A phenylalanine on a helix, sharing one face of the protein with a cluster of glutamates, marks the site studied here. The target is a bacterial addiction module antidote protein of the HigA family, and the binder is an 83-residue minibinder. Every structure and binding outcome below is a computer prediction, not a measurement.

Target sequence: MTQDKRTEVISHPGEILKEEFLDELDVSISQLAGAIDVTRARVNEIVRGKRGITADTALRFGLFFKTSPEFWMNLQRQYDLVLAASKLVDILPTLRHIDEIRVR

Starting binder: SSEEVAREVKRRVLRRMVRRALNATDPAEQRFRLGLIKNYAESVASLSSEELLAFLEREVQAYRAQGLSRDEAIAETVREIMQ

Predicted complex (target, then binder):
């Protein structure tokens, strides 16, 4: 029981790319990388969760998979916020709202 | 291989997402997977995310009540969405 009490579940966008797209469609990392003119290493780092999805990557994925680029940026944004919130779980409740600032 | 291929790609991806959402037992995972479906549907279809989620829940439950297996219910639901 080393997990704190927060129970948000979030997958890295690279996990979604692999599990919901590449595996389902039988597209290899090499095929994707070649199709969107990036290195295989770049795609592999994304799949392994070592690299985030930038706007450049989101545009390339959007073209290839026929999604909006926003689909991919939304996955990245959600991941970043959940991850940051988990790191700040003890800090965020101690911070003030704007209406809590008084002149003394 | 044209419009039909593109439609089939969307159907397969959506079907996989719905299946994994229905197989999830952890409420937090269920919320994540429903959000994923909403994000994808808004990216590839014209239905509002709320209408899509409500439709998915009704159709899968209706097919299960008719005796379809989970996989059959998922397949029929995805087919109706992608028409």

The binder meets the target mainly through its first two helices. Each variant carries one or two replacements and is compared with the parent, the best design up to that point.

Give me a call on V13A with L36T: keep, cut, or indifferent? Cut; predicted binding worsens greatly. In the parent, Val13 on the first helix rests against target Phe21 and Leu25, and Leu36 on the second rests against target Ile16 and Phe71. The variant has no reliable docked arrangement. Both replacements shrink a hydrophobic side chain, and threonine adds a polar hydroxyl, so poorer packing is a likely cause, though the blame cannot be divided.

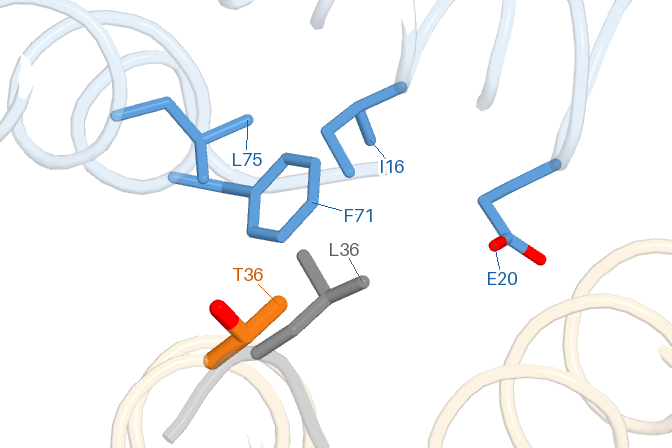
L36T beside target Ile16, Glu20, Phe71 and Leu75, with the old side chain gray, the new one orange and target residues blue. Throughout, dashed lines are the polar contacts of just the one model drawn; the discussion ignores those that don't recur across predictions.

Suppose someone claims that M17Q would impair recognition of the target. True? True, recognition is predicted to suffer. Met17, on the first helix, lies against target Glu20 and Phe21. Glutamine stays against Glu20 and hydrogen-bonds to it but leaves Phe21. The binder's Arg12 also loses its salt bridge to target Glu24, and Val13 slips off target Leu25. The new hydrogen bond apparently does not repay the lost nonpolar contact.

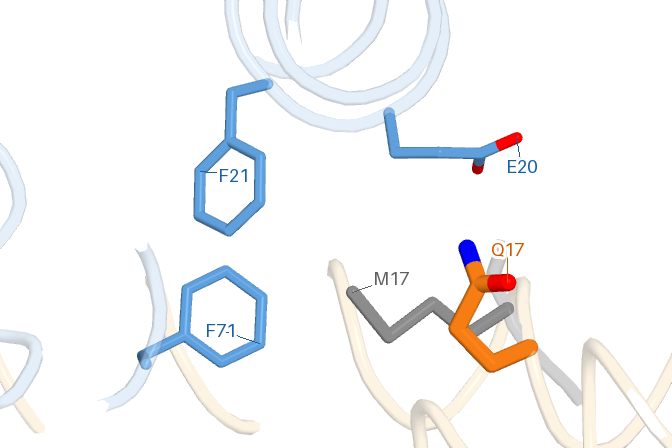
M17Q with target Glu20, Phe21 and Phe71.

If F32L were adopted, would it be worth keeping? No, modelled binding declines with it. From the second helix, Phe32 spans target Ile10, Ser11, Ile16 and Gln78, whereas leucine reaches only Ile10. The binder's Leu36 picks up target Glu20, while Glu29 loses target Val9. Leucine is hydrophobic too, so the ring's breadth is probably what counts.

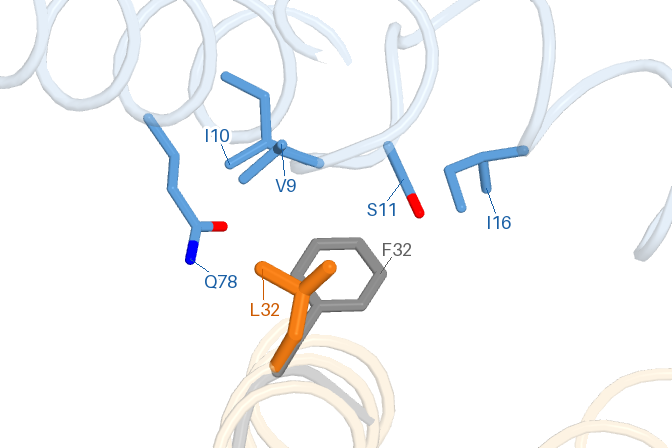
F32L with target Val9, Ile10, Ser11, Ile16 and Gln78.

Where is E29D with R33N predicted to belong: stronger binder, weaker binder, or no change? A much weaker binder, by prediction. Both positions are on the second helix, where Glu29 leans on target Val9 and Arg33 forms a salt bridge with target Glu20. No dependable complex emerges for the variant. Short, neutral asparagine cannot supply that salt bridge, which makes it a suspect, but aspartate shortens the other side chain at the same time.

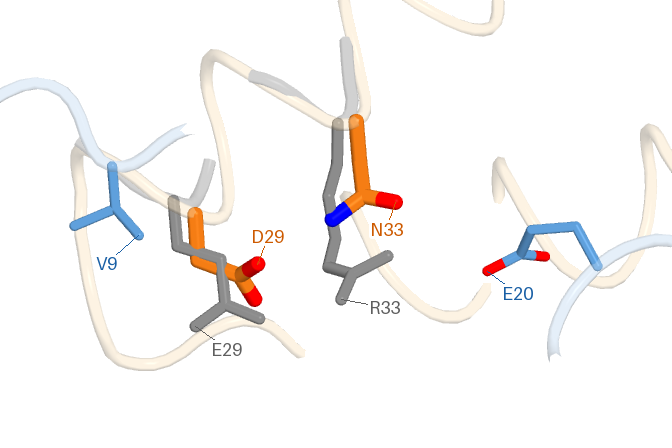
E29D and R33N with target Val9 and Glu20.

Is the variant with R20Q and R33E predicted to bind less well than the parent? Yes, far weaker binding is predicted. The first helix's Arg20 pairs with target Glu19 and Glu20, and Arg33 pairs with Glu20 from the second helix. The variant finds no convincing position on the target. Together the replacements remove two positive charges and bring a negative one toward an acidic patch, plausibly turning attraction into repulsion.

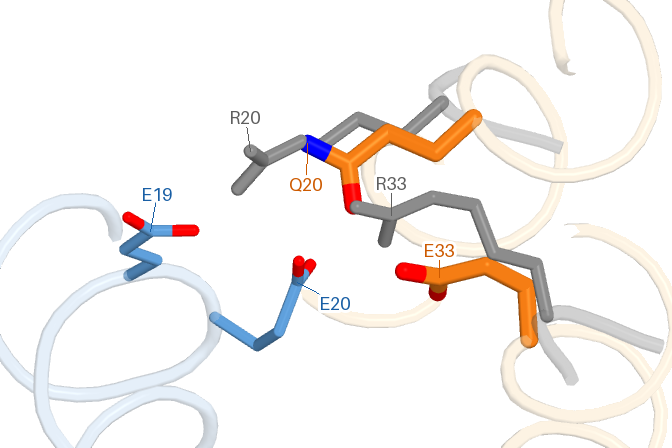
R20Q and R33E, overlaid on the parent's pose, with target Glu19 and Glu20.

How should R31I be ranked against the parent? About level in predicted binding. Position 31 is on the second helix, but neither arginine nor isoleucine holds a lasting contact with the target there. Added packing between the binder's Asn39 and target Asn74 brings no evident benefit. The starting design remains the parent.

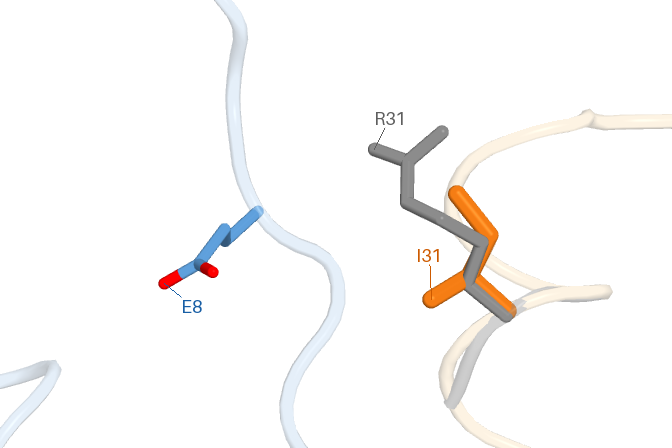
R31I with target Glu8.

What is your call on M17V with R33H: keep, cut, or indifferent? Cut; computed binding falls sharply. The parent's Met17 covers target Glu20 and Phe21 while Arg33 pairs with Glu20, and the variant's placement is too uncertain to read contacts from. Valine is shorter than methionine and less comfortable in a helix, and histidine is shorter than arginine and mostly uncharged. Either could undo the fit around target Glu20.

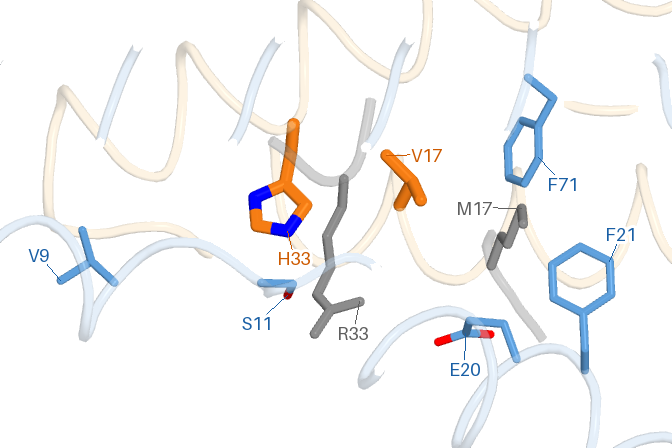
M17V and R33H with target Val9, Ser11, Glu20, Phe21 and Phe71.

Consider the statement that F32K with L36R would impair recognition. Is it true? It is, and the predicted impairment is large. Lys32 trades the phenylalanine's broad packing for a salt bridge with target Glu15. Arg36 pairs with target Glu15, Glu19 and Glu20, hydrogen-bonds to Ser11 and still touches Ile16, but gives up Phe71. The binder's Ala28 and Glu29 also leave target Val9. Salt bridges near solvent seem a poor substitute for covering hydrophobic surface, even on an acidic target.

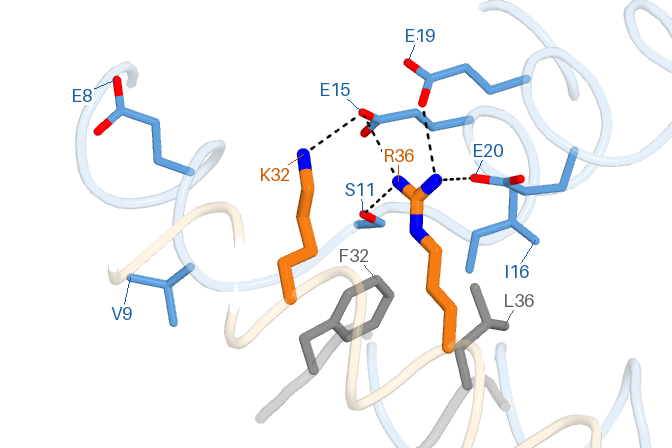
F32K and L36R with target Val9, Ser11, Glu15, Ile16, Glu19 and Glu20.

Would E29L with L36W be worth keeping for binding purposes? No, predicted binding declines steeply. Leu29 fails to hold the glutamate's contact with target Val9. Trp36 keeps target Ile16 and reaches Ser11, Glu20 and Leu75, but loses Phe71, which the binder's Met17 now touches. Arg33 loses its salt bridge to target Glu20, and Ala28 leaves target Val9. The bulky ring may push the second helix out of place, although its effect is not isolated.

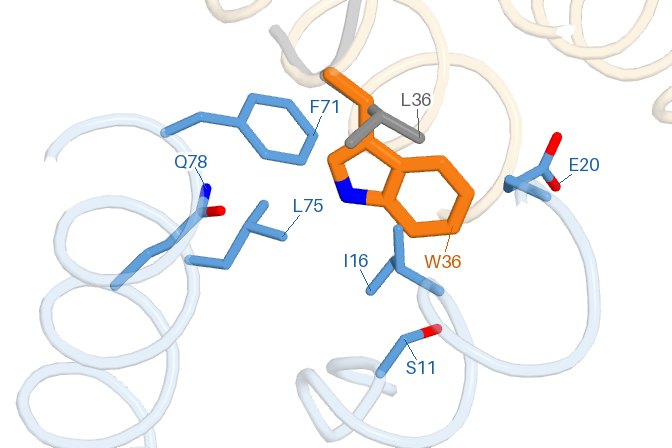
L36W with target Ser11, Ile16, Glu20, Phe71, Leu75 and Gln78.

Which bin is V13G predicted to fall into: stronger binder, weaker binder, or no change? Weaker binder, as modelled. Glycine has no side chain to take over the valine's packing on target Phe21 and Leu25. Nearby, the binder's Arg16 lets go of target Glu19 and Arg12 stops lying against target Glu24, while Ser2 gains a hydrogen bond to target Lys66. An unfilled space and a more flexible first helix could both contribute.

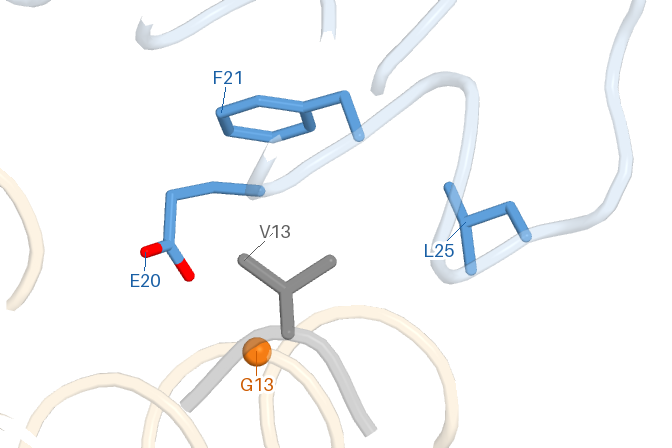
V13G with target Glu20, Phe21 and Leu25.

Is the variant with K10F and Q61G expected to bind less well than the parent? No; better binding is predicted, and this variant becomes the parent. Lys10, on the first helix, only grazes target Lys66, and Phe10 makes no persistent contact. Position 61, on the third helix, is clear of the target before and after. The binder's Asn39 even loses its hydrogen bonds to target Asn74 and the Phe71 backbone. Removing a positive charge near Lys66 might help, but the contacts do not explain the gain, and neither replacement can claim it alone.

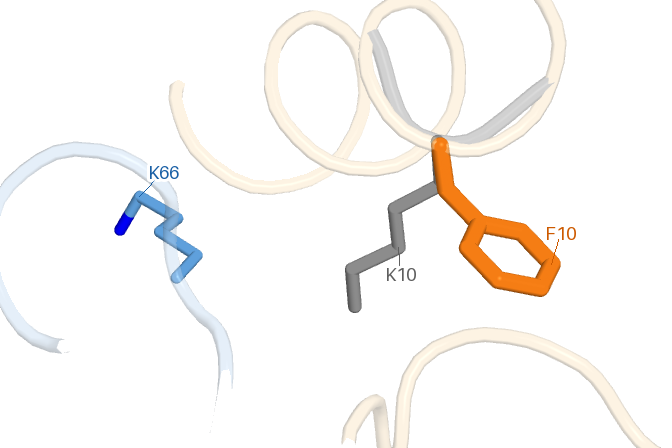
K10F with target Lys66.

Where should R20Y with S43D rank against this parent? Far below it in predicted binding. Arg20 pairs with target Glu19 and Glu20, while Ser43, in the loop after the second helix, touches target Phe71 and shares a backbone hydrogen bond with target Ser68. The variant cannot be placed with confidence. Tyrosine forfeits the salt bridges and aspartate brings a charge near an aromatic ring, so either may be responsible.

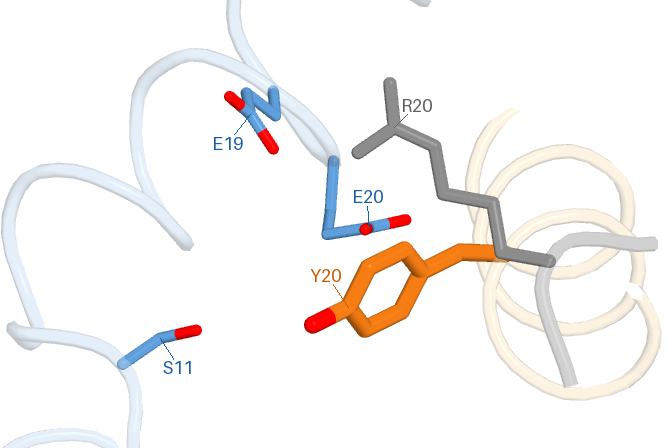
R20Y, overlaid on the parent's pose, with target Ser11, Glu19 and Glu20.

Keep, cut, or indifferent: what is the call on E42P? Keep; predicted binding improves greatly, and the replacement joins K10F and Q61G in the parent. Neither residue at this loop position engages the target steadily, but contacts shift elsewhere. The binder's Arg15 gains a salt bridge with target Glu24, Met17 reaches target Phe71, and Asn39 regains its hydrogen bond to the Phe71 backbone. Ser43 leaves target Ser68 and Phe71, and Arg20 stops packing on target Glu19 while still pairing with it. The benefit looks indirect, perhaps from reshaping the loop or removing a negative charge.

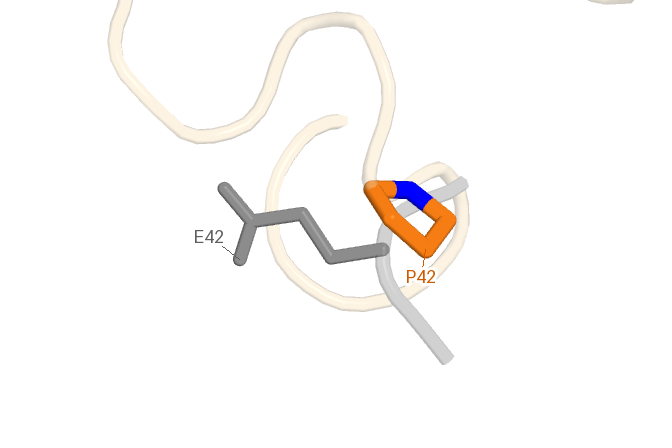
E42P, with no target residue near enough to be drawn.

True or false: V13E would impair recognition of the target? True, and severely so in the prediction. Val13 sits against target Phe21 and Leu25, and with glutamate there no credible complex forms. The replacement puts a charge on a hydrophobic patch flanked by target Glu20 and Glu24, which probably costs both lost hydration and repulsion. Along with the glycine result, this argues for a nonpolar side chain at position 13.

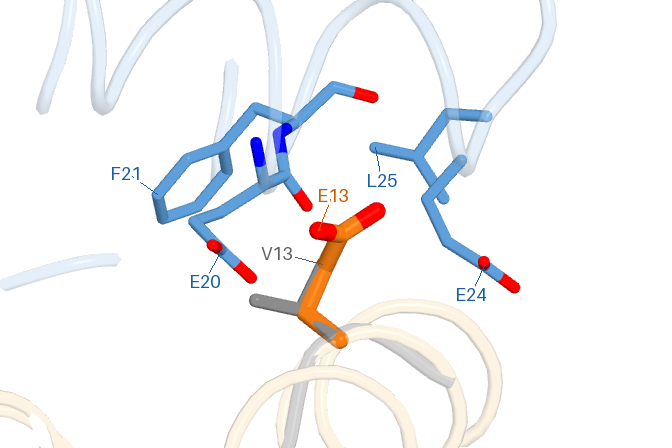
V13E, overlaid on the parent's pose, with target Glu20, Phe21, Glu24 and Leu25.

If V9I and E29D were adopted together, would they be worth keeping? Not especially; computed binding barely changes, and the parent stays. On the first helix, Ile9 meets target Leu25 just as valine does. Asp29, like this parent's Glu29, only brushes target Val9, and the binder's Arg16 loses packing on target Glu19. Since E29D is tolerated here, suspicion for the earlier E29D and R33N result shifts toward R33N, though the parents differ.

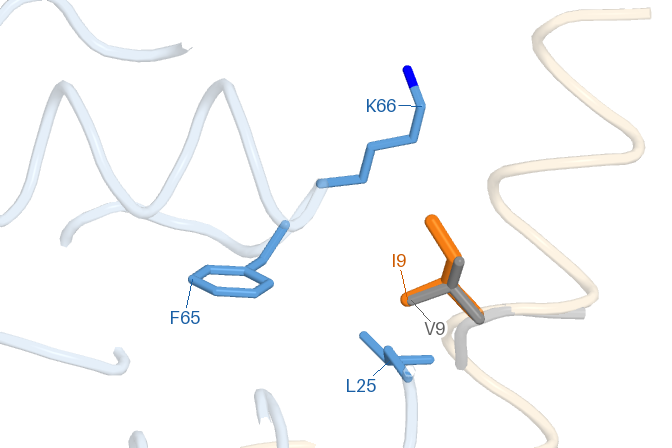
V9I with target Leu25, Phe65 and Lys66.

Is the variant with R20W and R33Y modelled as a stronger binder, a weaker binder, or unchanged? It is predicted to be far weaker. The salt bridges from Arg20 to target Glu19 and Glu20, and from Arg33 to Glu20, cannot be made by neutral rings, and the variant has no trustworthy docking position. Aromatic bulk apparently cannot stand in for positive charge over this patch.

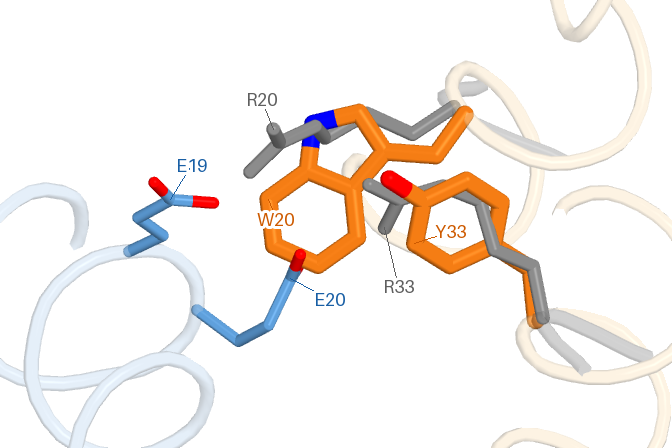
R20W and R33Y, overlaid on the parent's pose, with target Glu19 and Glu20.

Would the Y40M variant be predicted to bind less well than the parent? Yes, weaker binding is predicted. At the end of the second helix, methionine touches the same target residues as tyrosine: Phe21, Thr67 and Phe71. However, the binder's Leu36 loses target Phe71, and Arg16 trades packing on target Glu19 for a salt bridge with Glu20. A flat, rigid ring probably fits against the two phenylalanines better than a flexible chain does.

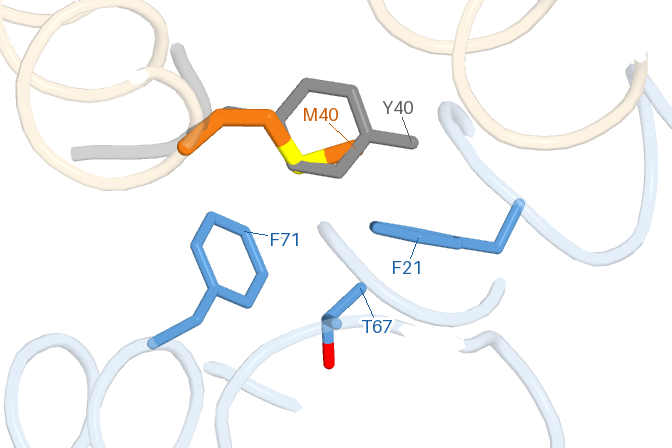
Y40M with target Phe21, Thr67 and Phe71.

How does S2D with P42A rank against the parent? Roughly level in modelled binding, so neither is carried forward. Ser2, at the start of the first helix, skims target Lys66, and aspartate forms no stable pair with it. Ala42, like proline, stays off the target. Unless the two replacements offset each other, the gain from E42P may owe more to losing glutamate than to proline's rigidity.

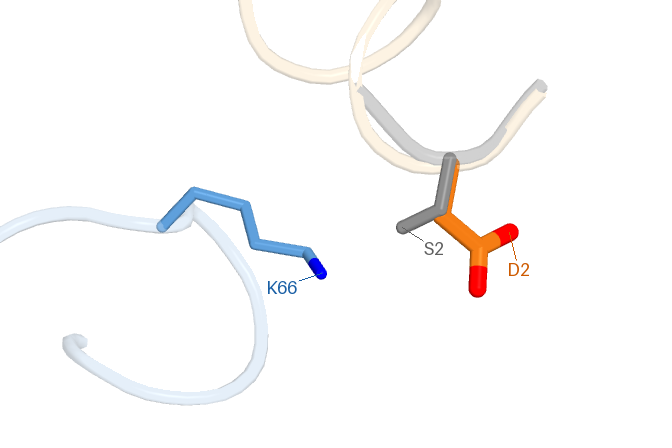
S2D with target Lys66.

What call would you make on R12H with R31Q: keep, cut, or indifferent? Cut; predicted binding worsens. Arg12, on the first helix, lies along target Glu24 and Leu25, forming a salt bridge with Glu24 and a hydrogen bond to its backbone. Histidine hardly reaches either residue. Gln31 gives up a faint contact with target Arg6 and Thr7. The binder's Met17 loses target Glu20, and Arg16 shifts from packing on target Glu19 to pairing with Glu20. Because R31I was tolerated in an earlier parent, R12H is the likelier cause.

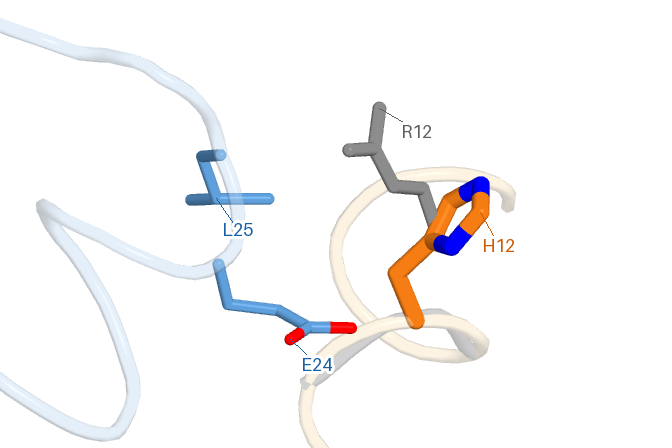
R12H with target Glu24 and Leu25.

The best design overall carries K10F, E42P and Q61G. It has a confidently modelled interface and is predicted to bind far better than the starting design.

Final binder: SSEEVAREVFRRVLRRMVRRALNATDPAEQRFRLGLIKNYAPSVASLSSEELLAFLEREVGAYRAQGLSRDEAIAETVREIMQ

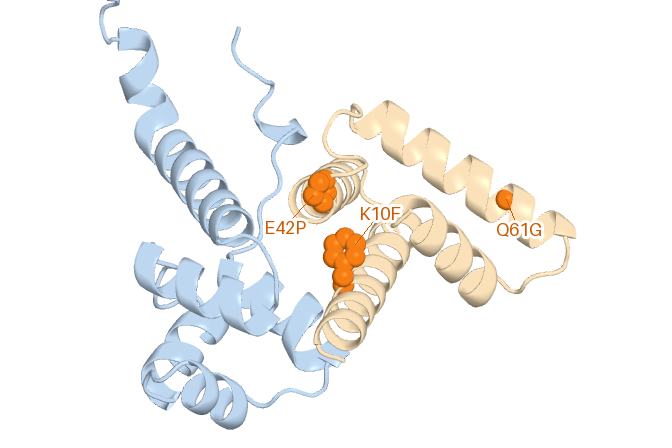
The whole final complex, with the target pale blue, the binder pale orange and the side chains that differ from the start as orange spheres.

On this target, the predictions favor a well-fitted hydrophobic core. That means valine at binder position 13 against target Phe21 and Leu25, and methionine at 17 against target Phe21 and Phe71. On the second helix it means a broad ring at 32 over target Ile10, Ser11 and Ile16, leucine at 36 against target Ile16 and Phe71, and tyrosine at 40 against target Phe21, Thr67 and Phe71. At the edge, valine or isoleucine serves at binder position 9.

Around that core they favor long, positive side chains: the binder's Arg12, Arg15 and Arg16 toward target Glu24, Arg20 toward target Glu19 and Glu20, and Arg33 toward Glu20. The case for Arg12, Arg20 and Arg33 rests on paired replacements, and that for Arg15 and Arg16 on contacts alone. The predictions disfavor shrinking the core residues, putting polar or charged groups among them, and stripping positive charge from beside the glutamates, and possibly also extra bulk at 36 and glutamate at 42. All the retained replacements lie at positions without steady target contact, so the predictions favor preserving the contact residues and seeking gains around them.